Scientist: What surface does this 64-residue minibinder cover on its target, a YlbF family regulator from a Syntrophomonadaceae bacterium?

Target: MKDRVEIISMAYHLGTTISESEEYQNFQESRSKVMRDADAVALLQEFQEARAEAIKKMEAGQEIPDEEQQYLHDLEERMYNNPLIKGLFDAQEKFSNLMNGVYFALDQAISGGPGCGGSCGDCGSSCF

Starting binder: SMMRFIDYLRKAQRILRRKRRALRRLREAGITDPDVIEQVIRKFAEELKELKRQYKDPFDQLFQ

Colleague: A mostly helical one, with nonpolar side chains among charged ones. The binder's first helix lies against target residues including F47, M58, E63, I64 and E76, while its third reaches the target's L44, F89 and Q92. All structures and binding effects here come from computation rather than measurement. Each mutant is compared with the template, the best design so far.

Scientist: Does Q61K, in the binder's third helix, bring stronger binding than the starting template?

Colleague: No, predicted binding matches it. Glutamine rests against the target's Q92 and hydrogen-bonds to it, whereas lysine only grazes Q92 and S96. That hydrogen bond seems dispensable.

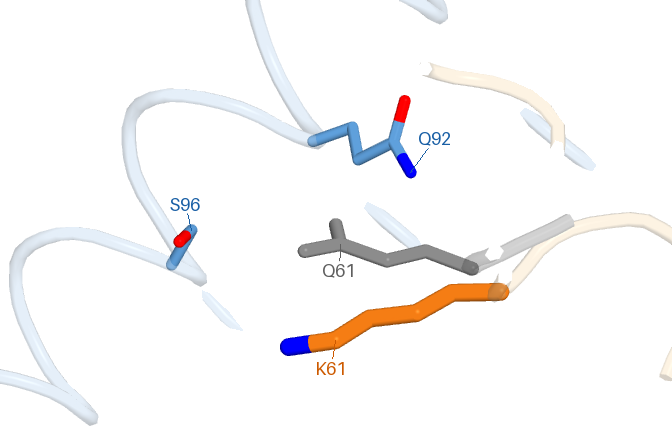
Q61K beside target Q92 and S96, with the old side chain gray, the new one orange and target residues blue. Throughout, dashed lines are the polar contacts of just the one model drawn; the description keeps to bonds found in a majority of the models.

Scientist: True or false: P58G, in the same helix, binds less tightly than the template.

Colleague: False; modelled binding is roughly equal. Glycine loses proline's contact with target F89 but keeps the backbone hydrogen bond to Q92. Binder D60 gains a salt bridge to target R51, and binder F63 meets target L44, which may compensate.

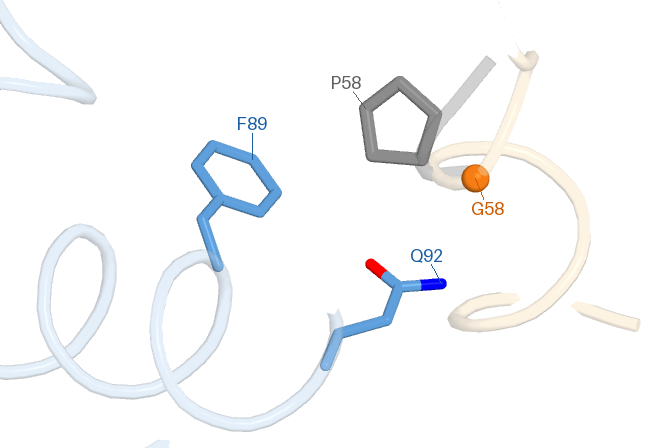
P58G with target F89 and Q92.

Scientist: What's the effect of F5L, in the first helix?

Colleague: Negative, and the predicted loss is large. Phenylalanine nestles among target F47, R51, A54, I55 and L72. Leucine keeps the backbone hydrogen bond to target E76 but reaches only F47 and R51, and binder L9 loses target A54. The smaller side chain probably underfills this pocket.

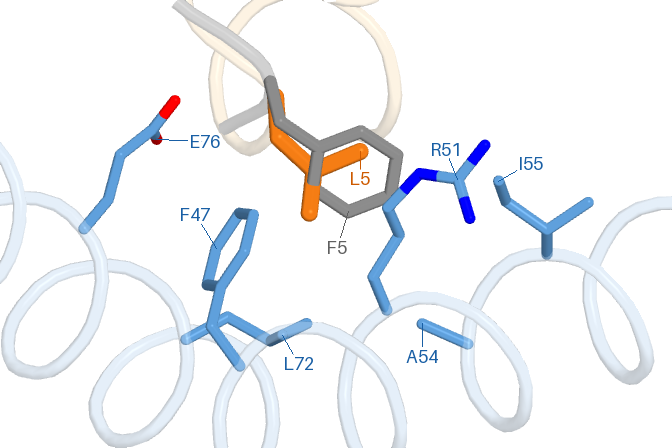
F5L among target F47, R51, A54, I55, L72 and E76.

Scientist: Is Q61D tolerated without loss of affinity?

Colleague: Yes, with computed affinity about unchanged. Aspartate gives up the hydrogen bond to target Q92 and merely brushes it and target R31. Either charge is accepted here, perhaps because neither engages the target much.

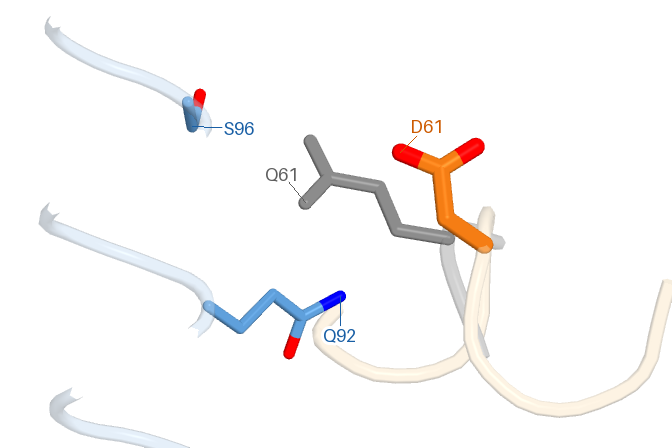
Q61D near target Q92 and S96.

Scientist: Does Q13L, in the first helix, strengthen binding?

Colleague: Yes, stronger binding is predicted, and this mutant becomes the template. Glutamine touches target I64 and hydrogen-bonds to its backbone. Leucine forfeits that bond but lies against both I64 and M58. Covering those nonpolar target side chains plausibly outweighs the loss, even though binder F5 slips away from target A54.

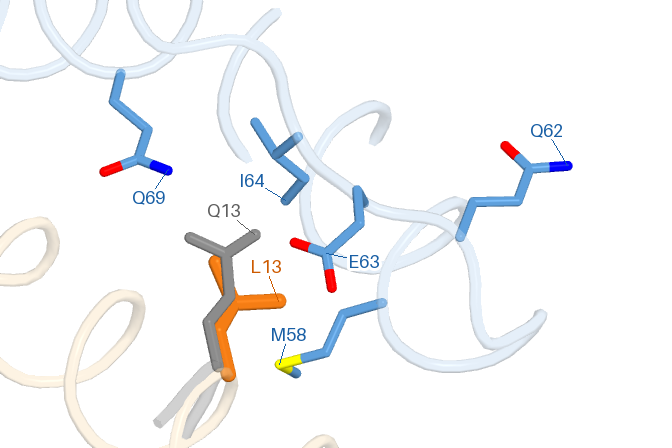
Q13L with target M58, Q62, E63, I64 and Q69.

Scientist: True or false: L13S binds less tightly than this new template.

Colleague: True, in the prediction. Serine loses target I64 and scarcely reaches M58, so it is probably too short for the patch. Binder F5 regains target A54, but other contacts go, including binder R17's salt bridge to target E63.

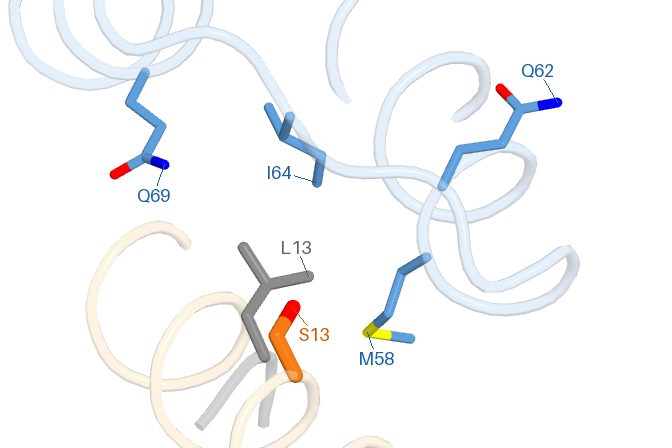
L13S with target M58, Q62, I64 and Q69.

Scientist: What does Q61L do to binding?

Colleague: Neutral, as modelled. Leucine leans on target Q92 just as glutamine does in this template, so a more hydrophobic side chain appears to add nothing there.

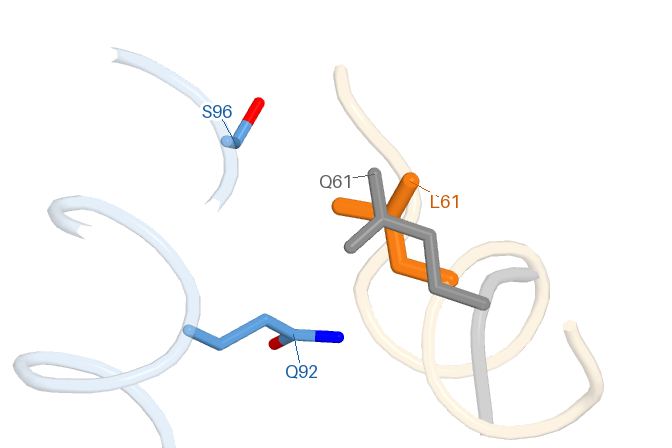
Q61L beside target Q92 and S96.

Scientist: Can the first helix take I6F without losing affinity?

Colleague: No, predicted affinity falls. Both residues contact target Q69 and H73 and make a backbone hydrogen bond to E76. However, binder R10 loses its hydrogen bond to target Q69, and binder Q61 leaves target Q92. The bulkier ring may disturb the fit, though its own contacts don't explain the drop.

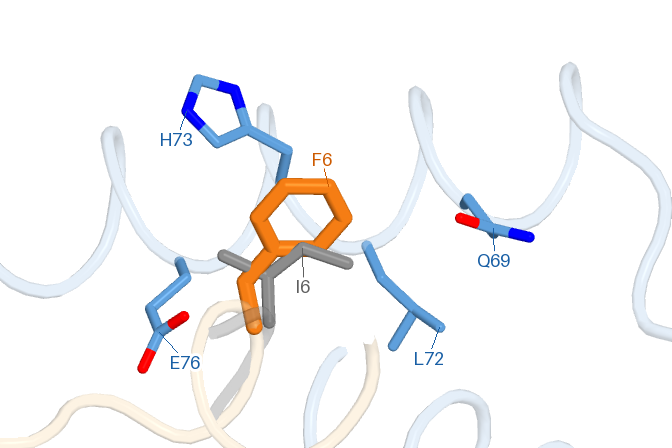
I6F against target Q69, L72, H73 and E76.

Scientist: Does F5T bind more strongly than the template?

Colleague: No, computed binding weakens. Threonine retains target F47, R51 and the backbone bond to E76, but loses I55 and L72. Binder Y8 picks up target M58, apparently too little to compensate. As with leucine, the ring's reach seems to be what is missing.

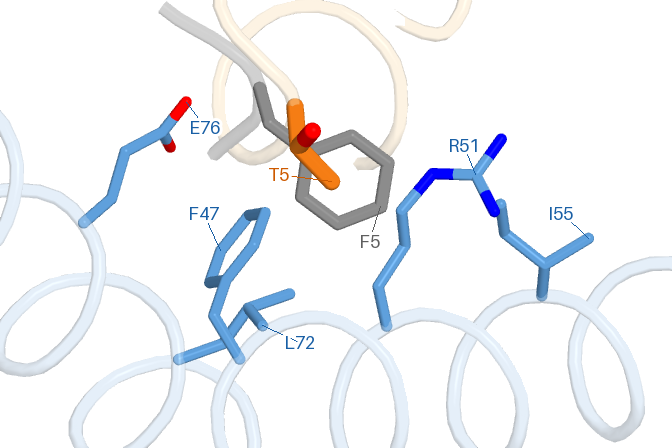
F5T among target F47, R51, I55, L72 and E76.

Scientist: True or false: L13N loosens binding.

Colleague: False; it is predicted to be roughly equal, and the template keeps leucine. Asparagine loses target M58 but touches E63 and I64 and hydrogen-bonds to the I64 backbone. Binder F5, L9 and L16 also gain contacts, which may offset the loss. The starting glutamine makes that backbone bond too, so the bond alone can't explain the result.

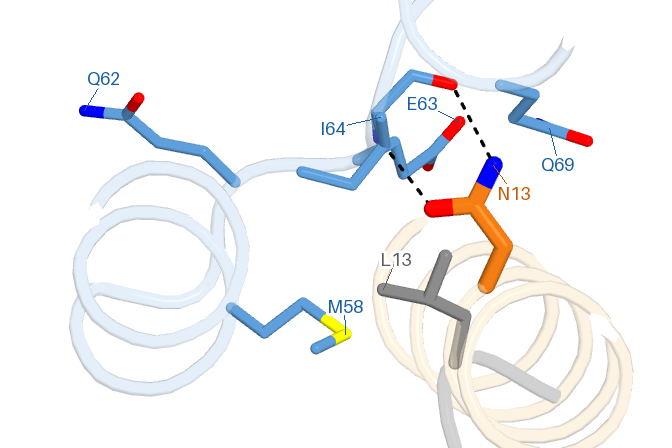
L13N with target M58, Q62, E63, I64 and Q69.

Scientist: What's the verdict on R4D, in the loop before the first helix?

Colleague: Negative, by prediction. Arginine lies along target E76 and Y80 and forms a salt bridge with E77. Aspartate loses Y80 and the bridge, and sets a negative charge beside E76, which likely repels it. New hydrogen bonds from binder Y55 and K56 to target R51 and S96 don't rescue it.

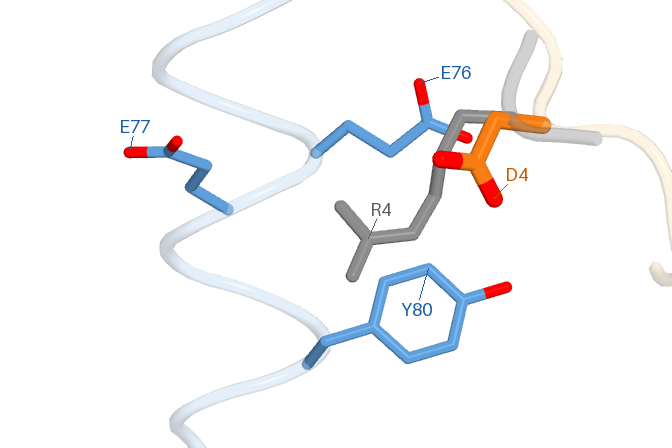
R4D near target E76, E77 and Y80.

Scientist: Is L62I, in the third helix, tolerated?

Colleague: Yes, with expected affinity essentially unchanged. Leucine contacts target F27, L88 and F89. Isoleucine trades F27 for Q92 and adds a backbone hydrogen bond to target R31, while binder F63 meets target L44. It looks like an even exchange between similar nonpolar residues.

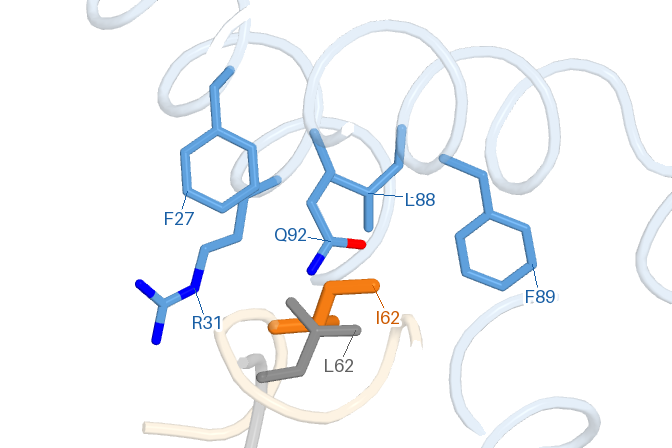
L62I with target F27, R31, L88, F89 and Q92.

Scientist: Does S1Q, at the binder's N-terminus, make binding stronger?

Colleague: No, modelled binding matches the template's. Neither serine nor glutamine makes lasting contact with the target, which is presumably why.

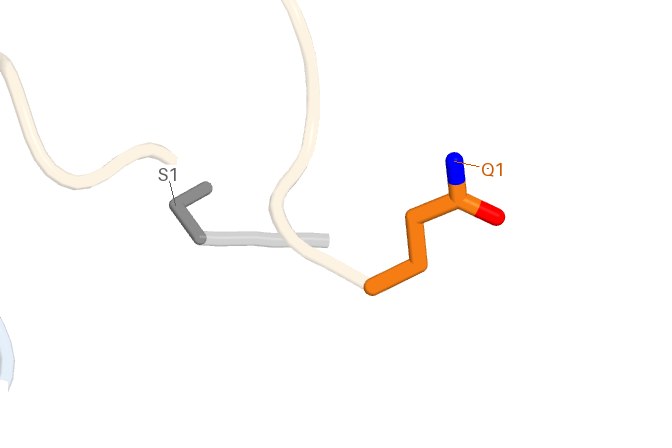
S1Q, with the old binder laid onto the new pose and no target residue close enough to draw.

Scientist: True or false: R17P, in the first helix, binds less tightly.

Colleague: True, weaker binding is predicted. Arginine rests on target E63 and pairs with its charge, while proline has no persistent target contact. Proline also lacks the backbone NH that a helix uses for hydrogen bonding, so strain may add to the cost.

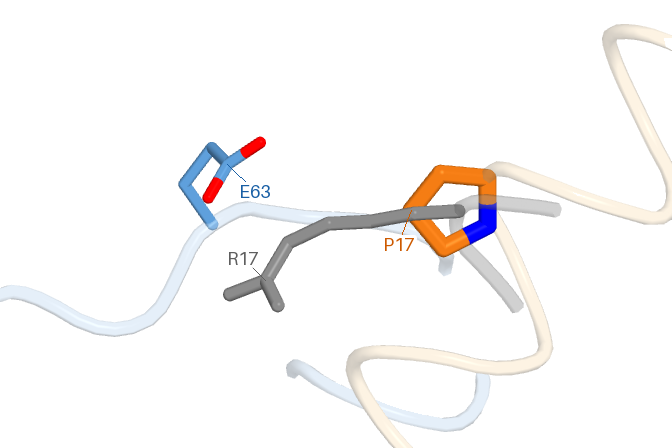
R17P beside target E63.

Scientist: How does D57S, in the loop before the third helix, affect binding?

Colleague: Neutral, as computed. Aspartate's salt bridge with target R51 disappears and serine finds no stable partner, while binder F5 regains target A54. This bridge seems to contribute little overall.

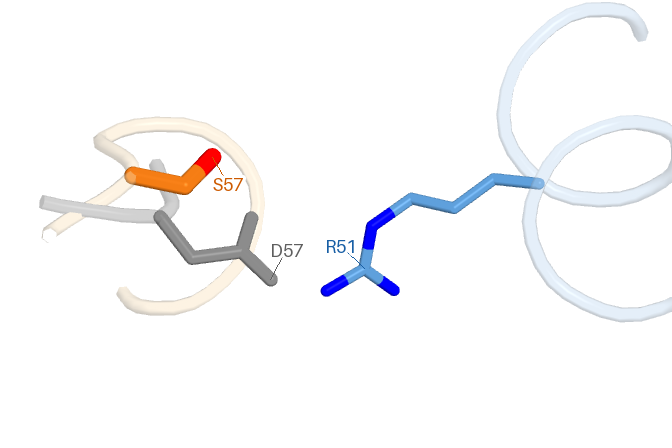
D57S near target R51.

Scientist: Is L16N, in the first helix, tolerated without loss of affinity?

Colleague: Yes, and predicted affinity even improves, so the change joins the template. Leucine sits against target M58, whereas asparagine hydrogen-bonds to that residue's backbone. Its amide may suit the backbone available near the target's loop. Binder F5 also regains target A54, but that happens in neutral and weaker mutants too.

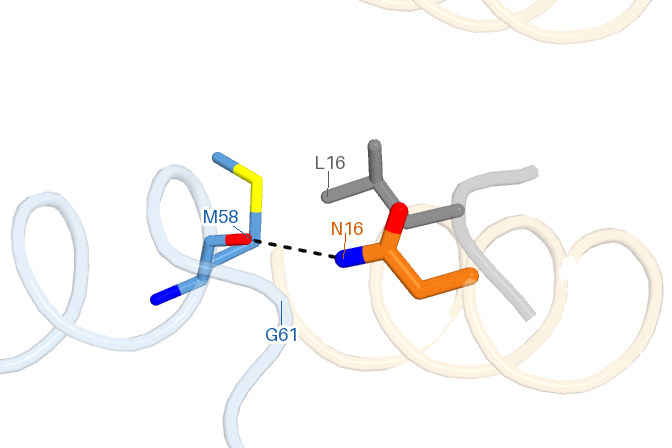
L16N with target M58 and G61.

Scientist: Which design is best overall?

Colleague: Q13L/L16N, which is predicted to bind far better than the start, with a confidently modelled interface.

Its sequence: SMMRFIDYLRKALRINRRKRRALRRLREAGITDPDVIEQVIRKFAEELKELKRQYKDPFDQLFQ

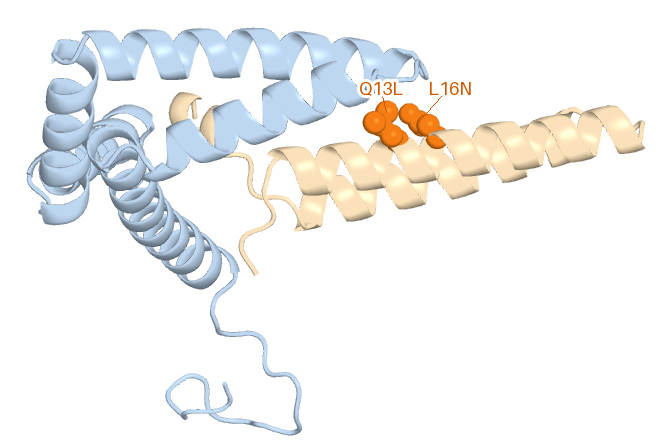
The whole final complex, target pale blue and binder pale orange, with side chains that differ from the start as orange spheres.

Scientist: So what does this target want from a binder?

Colleague: The predictions favor a close fit along the binder's first helix and the loop before it. Position 5 prefers phenylalanine to the smaller leucine or threonine, apparently to reach target I55 and L72, while position 6 prefers isoleucine to a bulky ring. Position 13 does well with leucine over target M58 and I64, and about as well with asparagine, but less well with serine. At 16, asparagine bonding to the target backbone is favored over leucine.

They also favor arginines at binder positions 4 and 17, facing the target's acidic E77 and E63, and argue against an acid at 4 or proline at 17. Binder positions 1, 57, 58, 61 and 62 accept the changes tried without predicted benefit. Binder F59 makes broad contact with the target, including L44, F47 and M79, but no mutant tests its importance.